Scientist: The target is the Fe-S assembly protein IscX from Chloroflexota: MSINPPANSLYWEATYAIARCLRETYPEMDVETVGFGQLLELVTALPGFADDPALANEAILNDILREWFEETHNE

The starting nanobody, numbered sequentially along its chain, is: QVQLQESGGGLVQPGGSLRLSCSASGSILGIHIMGWYRQALGKQRELVANIGLFGTIKYIDSVKGRFTISRDNAKNMVYLQMNSLKPEDTAVYFCNALADVSIDTIELESYWGQGTQVTVSS

Here is the predicted structure of the unmutated complex.
Amino acid sequence: MSINPPANSLYWEATYAIARCLRETYPEMDVETVGFGQLLELVTALPGFADDPALANEAILNDILREWFEETHNE
Amino acid sequence: QVQLQESGGGLVQPGGSLRLSCSASGSILGIHIMGWYRQALGKQRELVANIGLFGTIKYIDSVKGRFTISRDNAKNMVYLQMNSLKPEDTAVYFCNALADVSIDTIELESYWGQGTQVTVSS
Repeated sequence: MSINPPANSLYWEATYAIARCLRETYPEMDVETVGFGQLLELVTALPGFADDPALANEAILNDILREWFEETHNE
Repeated sequence: QVQLQESGGGLVQPGGSLRLSCSASGSILGIHIMGWYRQALGKQRELVANIGLFGTIKYIDSVKGRFTISRDNAKNMVYLQMNSLKPEDTAVYFCNALADVSIDTIELESYWGQGTQVTVSS
């Protein structure tokens, strides 16, 4: 039985989980200033990120950024 | 279209230090992340450290406090200062660059160097 993979393994398609980790890791970040290049670096540096950085694309990065913005402003 | 050239590997005693260097050349539109991976005999290649264009840094736990990654963006160079070397650090070290392959859209490719051997033994 696998207990940890969703929490400890982040892949590009898990955009909600990535956004949550970004919020937790960078709670003071002004998300509105984050461009796609910087976002790529922040996601690939997350402790649980296990995907190939080269598989990023604009649609995925946009989804992550949108969700991160919404989570930051949902409080 | 990006070529990577590593240097700085060698044989050192435990507790010693080495500095790895890597230069990127060729048709470079932009390099987002440069880093170092290593592969010990009979093992899979593993990340050692990454550094992004905006200064984001990641290390694996086994090298934290002993290794330092740095980058010269103007020269497209990345460096790995390796201190307090241990036998388990013995591996071929590969430079990696994640770079743009298109001006107009996000398309990325990883480029790899040929590797430089680091051997830590008494």

All structures and binding outcomes here are computed, not measured.

The first mutation is binder Thr56 to Met in CDR2, where threonine touches and hydrogen-bonds to target Glu41. Is this variant predicted to be the better binder?

Colleague: No, predicted worse. Methionine touches target Glu41 and Ala45 but loses the hydrogen bond, although binder Lys58 gains one to the target's Thr44 backbone. A long, flexible side chain may fit poorly here.

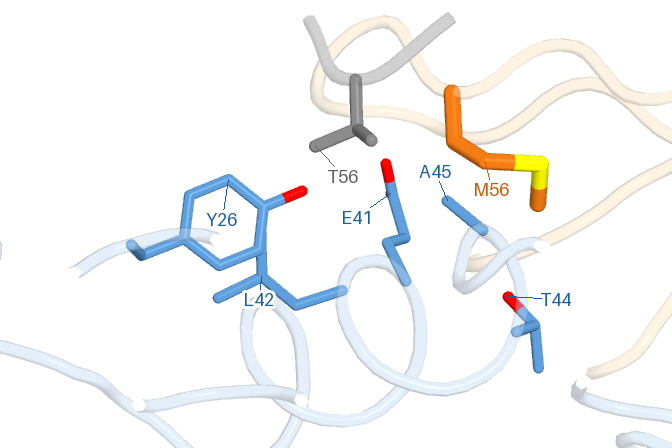
Thr56 to Met, with the old side chain gray, the new one orange, and target residues including Glu41 and Ala45 blue. These views use one predicted model apiece and draw its polar contacts as dashes; the text counts only contacts that most of the models share.

Scientist: Binder Ile33 in CDR1 contacts target Glu41 and Thr44. Binder Lys58 in CDR2 rests on target Ala45 and hydrogen-bonds to the Leu46 backbone. Would binding be better or worse after Ile33 to Tyr with Lys58 to Trp?

Colleague: Far worse, by prediction, with no reliable pose. Two bulky rings may crowd the interface, but their effects can't be separated.

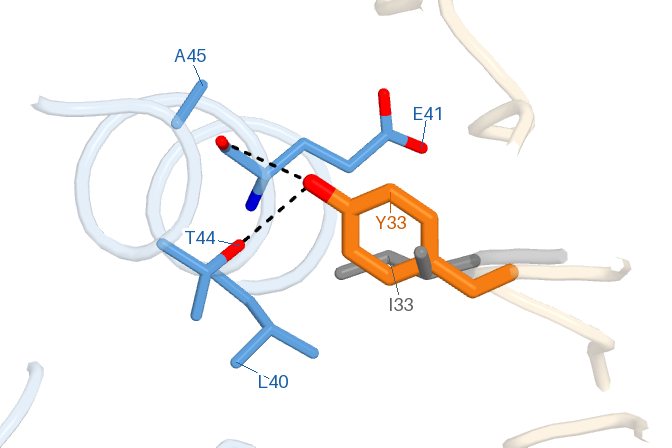
Ile33 to Tyr beside target Glu41 and Thr44.

Scientist: Binder Phe54 in CDR2 lies against target Gly37, Gln38 and Glu41, while binder Ile106 in CDR3 meets target Phe36, Asn57, Glu58 and Leu61. What do you expect from Phe54 to Tyr with Ile106 to Val?

Colleague: Likely comparable to the incumbent, still the starting design. Tyrosine keeps those contacts and a backbone hydrogen bond to target Glu41, while valine loses only target Phe36. Both preserve the side chain's character, which may explain the tolerance.

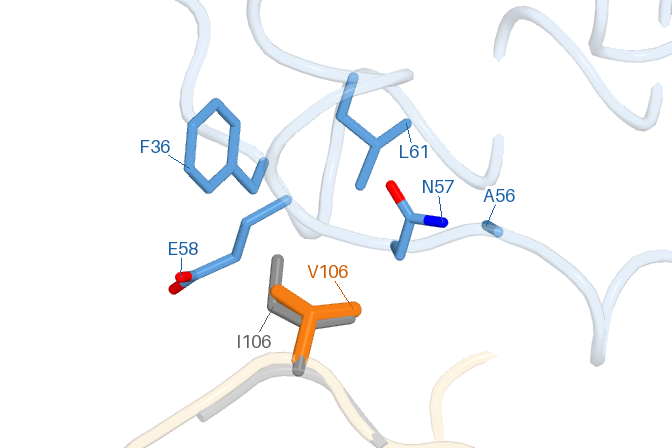
Ile106 to Val near target Phe36, Glu58 and Leu61.

Scientist: Binder Phe54 and Thr56 both hold target Glu41. Gain, loss or no change from Phe54 to Met with Thr56 to Asp?

Colleague: A large predicted loss, and the binder's placement becomes uncertain. Aspartate may repel the target's glutamate, though losing the ring could also matter.

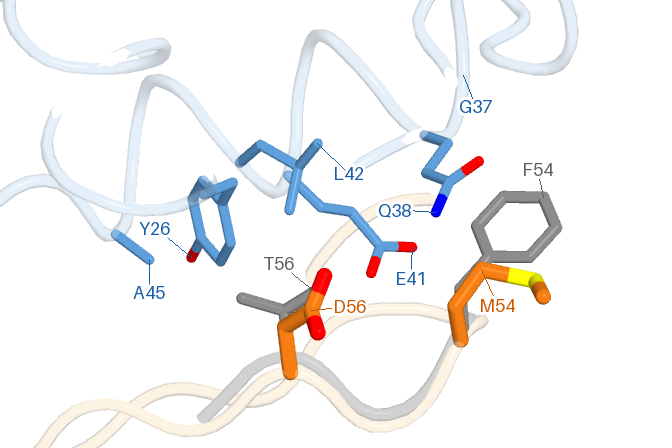
Phe54 to Met and Thr56 to Asp, laid onto the earlier pose near target Gln38 and Glu41.

Scientist: Binder Leu108 in CDR3 sits on target Leu40 and Ala54. What's the likely effect of Leu108 to Ser?

Colleague: Likely a loss in predicted binding. The binder adopts another pose, where serine only grazes target Gly35. A small polar residue probably can't anchor that hydrophobic patch.

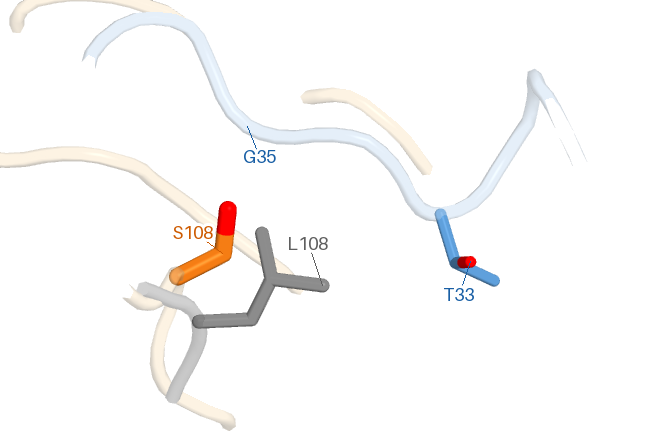
Leu108 to Ser near target Thr33 and Gly35, with the old binder laid onto the new pose.

Scientist: Binder Lys58 engages target Ala45 and Leu46, and binder Leu98 in CDR3 covers target Leu40, Pro53 and Ala54. What's the binding outcome of Lys58 to Tyr with Leu98 to Ser?

Colleague: A predicted reduction. The pose changes, and neither new residue keeps a stable contact. Losing either lysine's hydrogen bond or leucine's hydrophobic surface could be responsible.

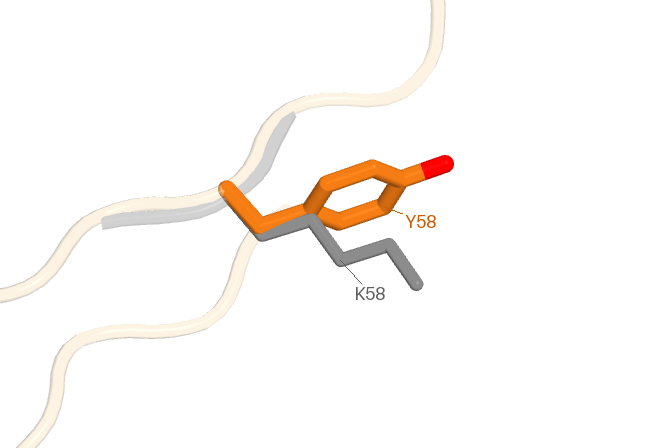
Lys58 to Tyr, with the old binder laid onto the new pose.

Scientist: Back to binder Leu108, on target Leu40 and Ala54. Is the Leu108 to Phe variant predicted to be the better binder?

Colleague: Yes, predicted better, and it becomes the incumbent. Phenylalanine keeps target Leu40 and trades Ala54 for Ala56 and Leu61. The broader ring seems to fill this hydrophobic patch more fully.

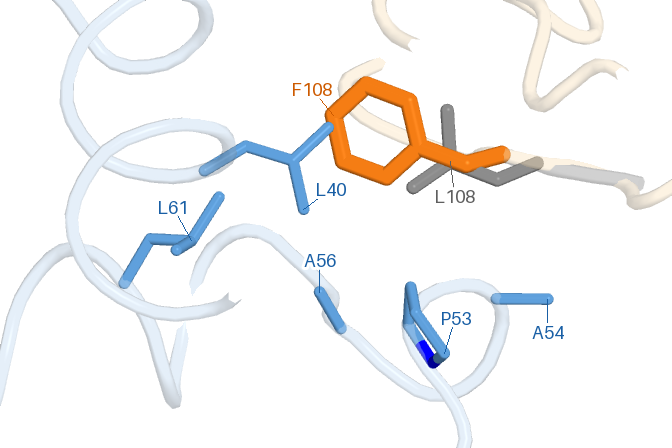
Leu108 to Phe among target Leu40, Ala56 and Leu61.

Scientist: In this incumbent, binder Thr56 simply leans on target Glu41. Would binding be better or worse after Thr56 to Ile?

Colleague: Neither, it's predicted to be similar, so threonine stays. Isoleucine touches target Glu41 and Leu42. Like threonine, and unlike methionine, it branches at the beta carbon, so shape may matter more than the hydroxyl.

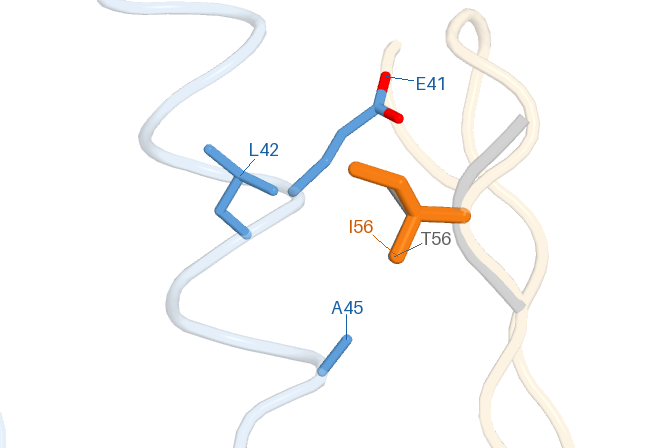
Thr56 to Ile beside target Glu41 and Leu42.

Scientist: At that same contact with target Glu41, give me the expected outcome of binder Thr56 to Ser.

Colleague: Likely much impaired relative to the incumbent. Serine hydrogen-bonds to target Glu41, but the packing goes and the pose shifts. That again suggests the branch is what counts.

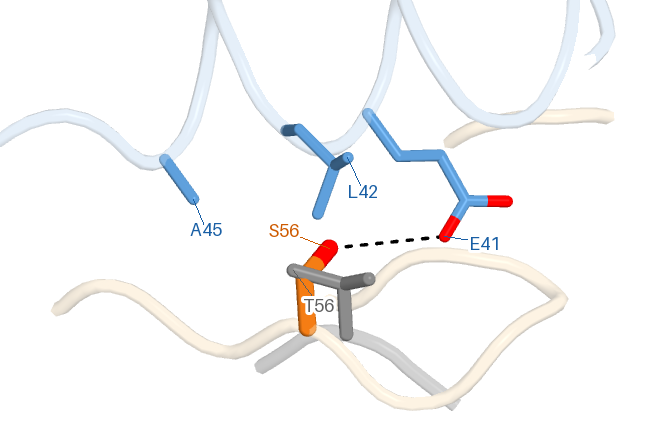
Thr56 to Ser beside target Glu41, Leu42 and Ala45.

Scientist: Binder Lys58 still touches target Ala45 and bonds to the Leu46 backbone. Gain, loss or no change from Lys58 to Asn?

Colleague: A predicted loss. Asparagine just brushes target Ala45, and is probably too short to reach the backbone.

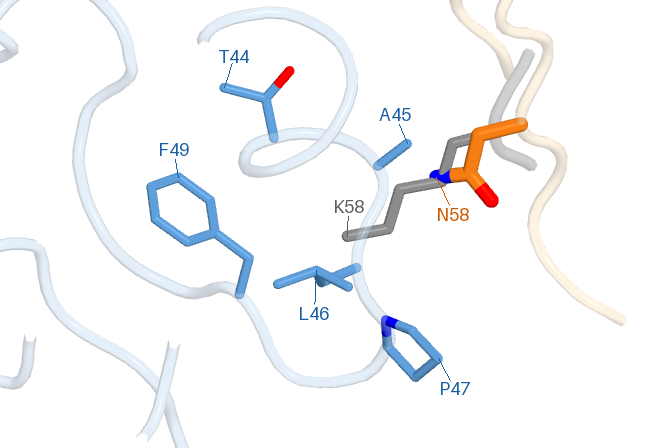
Lys58 to Asn near target Ala45 and Leu46.

Scientist: Binder Thr56 contacts target Glu41, and binder Ile106 now meets target Phe36 and Glu58. What's the likely effect of Thr56 to Arg with Ile106 to Phe?

Colleague: A large loss in predicted binding, with no dependable pose. Arginine might seem a natural partner for glutamate, but both mutations replace compact, branched residues with larger ones, and either may fail to fit.

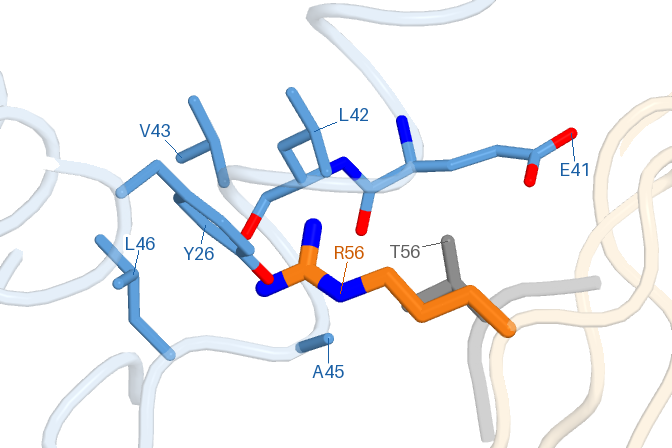
Thr56 to Arg, laid onto the earlier pose near target Glu41 and Leu42.

Scientist: Binder Leu53 in CDR2 hydrogen-bonds through its backbone to target Glu41. What's the binding outcome of Leu53 to Asn?

Colleague: A predicted improvement, so Asn53 joins Phe108 in the incumbent. The same backbone bond remains, and the contacts don't explain the gain.

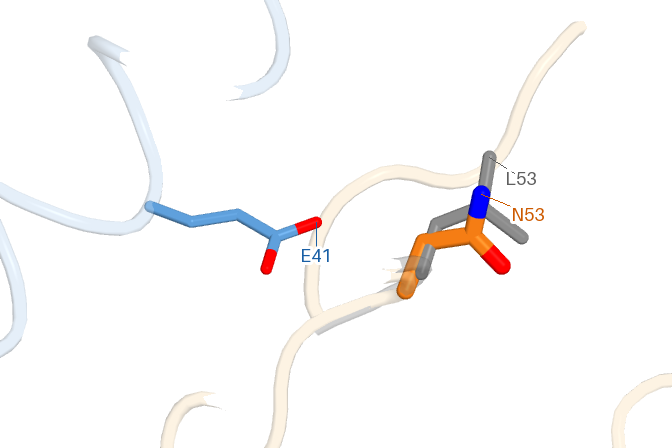
Leu53 to Asn beside target Glu41.

Scientist: Binder Lys58, resting on target Ala45, now bonds to the backbones of target Leu46 and Phe49. Binder Ile106 still meets target Phe36 and Glu58. Is Lys58 to Ile with Ile106 to Arg predicted to give the better binder?

Colleague: No, predicted far worse, with no clear placement. Isoleucine's side chain can't donate hydrogen bonds, and arginine brings charge to a partly hydrophobic site. Either could hurt.

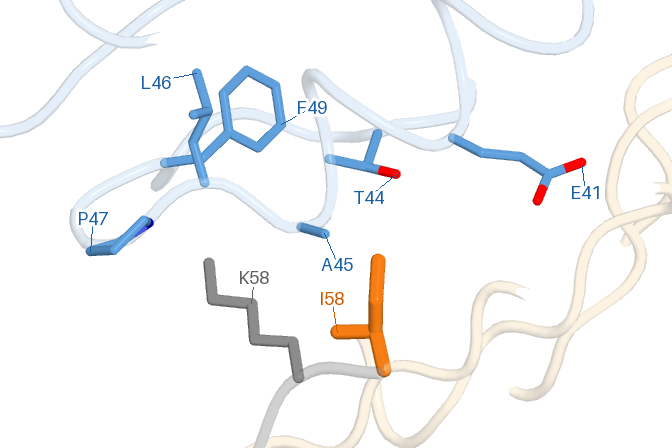
Lys58 to Ile near target Ala45, Leu46 and Phe49.

Scientist: Binder Gly52 in CDR2 only skims target Glu41. Would binding be better or worse after Gly52 to Arg?

Colleague: Much worse, the prediction says, and no trustworthy pose emerges. Despite the complementary charge, there is probably no room for so large a side chain.

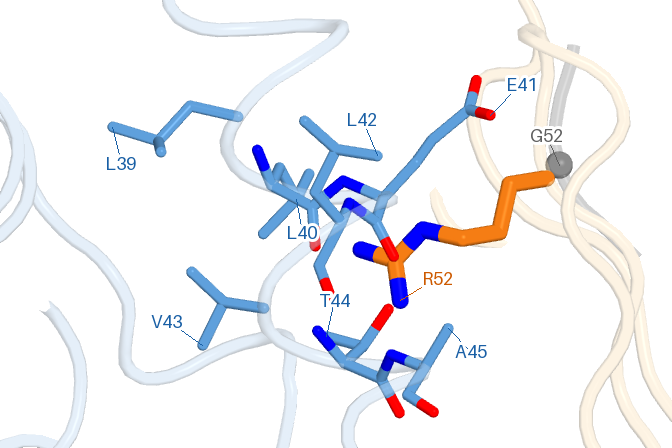
Gly52 to Arg, laid onto the earlier pose near target Leu40, Glu41 and Thr44.

Scientist: Binder Phe54 covers target Gln38 and Glu41, while binder Ile57, also in CDR2, hardly reaches target Ala45. What's expected from Phe54 to Leu with Ile57 to Phe?

Colleague: Likely strongly impaired against the incumbent. Leucine keeps the old contacts and adds target Leu42, but binder Phe57 finds no lasting partner and binder Thr56 comes off target Glu41. Either mutation might disturb how the loop sits.

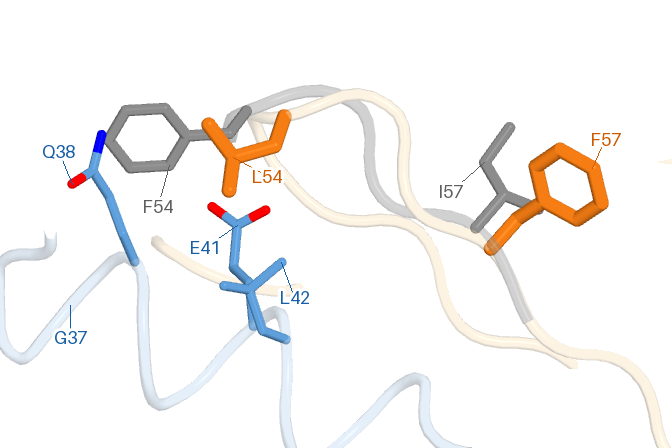
Phe54 to Leu and Ile57 to Phe, with target Gln38, Glu41 and Leu42.

Scientist: Take binder Lys58 again, contacting target Ala45, Leu46 and Phe49. Gain, loss or no change from Lys58 to Gly?

Colleague: A predicted loss. Glycine scarcely meets target Ala45. Binder Ile33 picks up target Leu40, binder Thr56 picks up target Leu42, and binder Asn50 bonds to the target's Thr44 backbone, but these apparently don't replace lysine's hydrogen bonds.

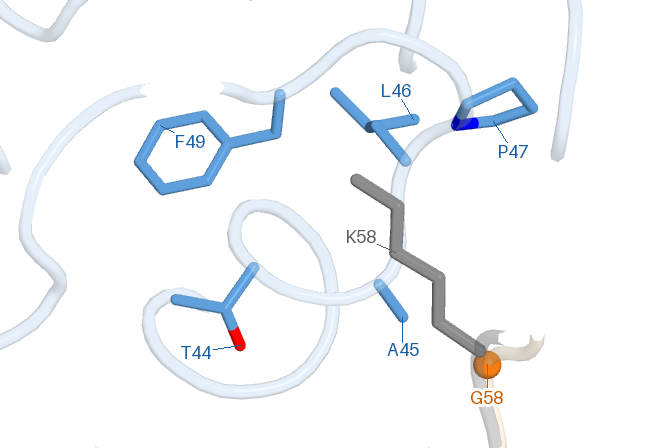
Lys58 to Gly near target Ala45, Leu46 and Phe49.

Scientist: With that lysine bonded to the same stretch of target backbone, what's the likely effect of Lys58 to Glu?

Colleague: Likely a large loss in modelled binding, with the pose left unresolved. Backbone carbonyl oxygens suit a positive donor. Asparagine and glycine merely lose that interaction, whereas glutamate probably adds repulsion on an already acidic target.

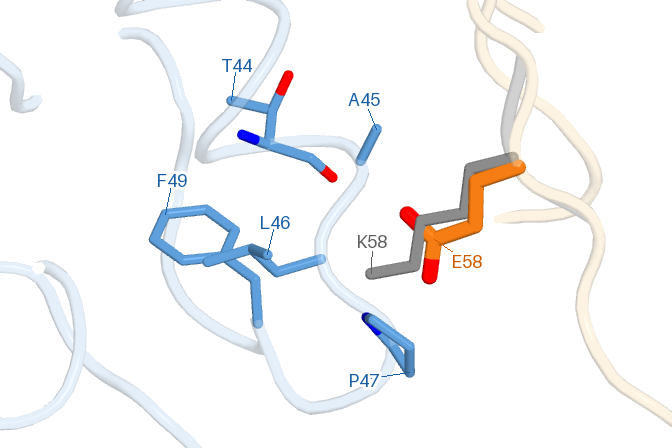
Lys58 to Glu, laid onto the earlier pose near target Leu46 and Phe49.

Scientist: Binder Ile28 in CDR1 has no consistent target contact, and binder Phe108 lies on target Leu40, Ala56 and Leu61. What's the binding outcome of Ile28 to Val with Phe108 to Tyr?

Colleague: A predicted improvement, and both are kept. Tyrosine holds the same contacts, valine stays off the target, and binder Ile106 gains a backbone-to-backbone hydrogen bond with target Glu58. CDR3 may sit better, but neither mutation can be credited alone.

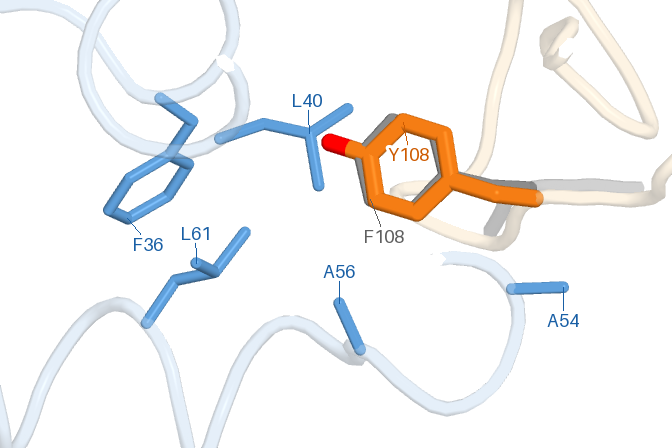
Phe108 to Tyr among target Leu40, Ala56 and Leu61.

Scientist: Which design is best overall?

Colleague: That one, combining Ile28 to Val, Leu53 to Asn and Leu108 to Tyr. It is predicted to bind far better than the start: QVQLQESGGGLVQPGGSLRLSCSASGSVLGIHIMGWYRQALGKQRELVANIGNFGTIKYIDSVKGRFTISRDNAKNMVYLQMNSLKPEDTAVYFCNALADVSIDTIEYESYWGQGTQVTVSS

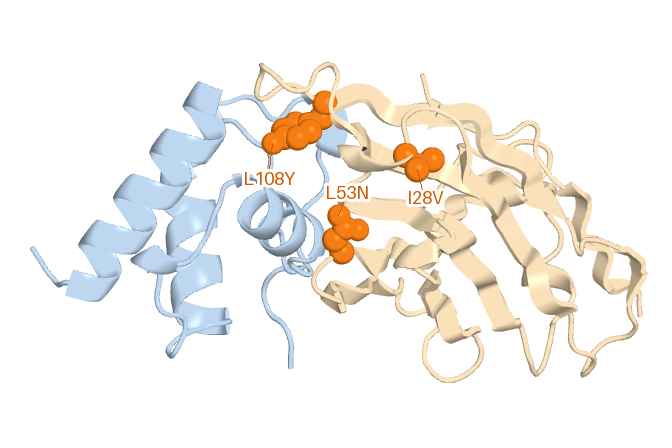
The final complex, with the target pale blue, the binder pale orange and the changed side chains as orange spheres.

Scientist: So what does this target want from a binder?

Colleague: The predictions favor an aromatic ring at binder position 108, over target Leu40, Ala56 and Leu61, with hydrophobic residues at binder positions 98 and 106. Around target Glu41, they favor backbone hydrogen bonds from binder Asn53 and Phe54, a beta-branched residue at 56, and glycine at 52. Binder Lys58 seems to supply the reach and charge for the backbone of target Leu46 and Phe49.

They disfavor short or acidic replacements at binder position 58, serine at 56 or 108, methionine at 56, and arginine at 52. Added bulk at 33 or 106 and loss of the ring at 54 also look risky, though that evidence comes only from paired mutations.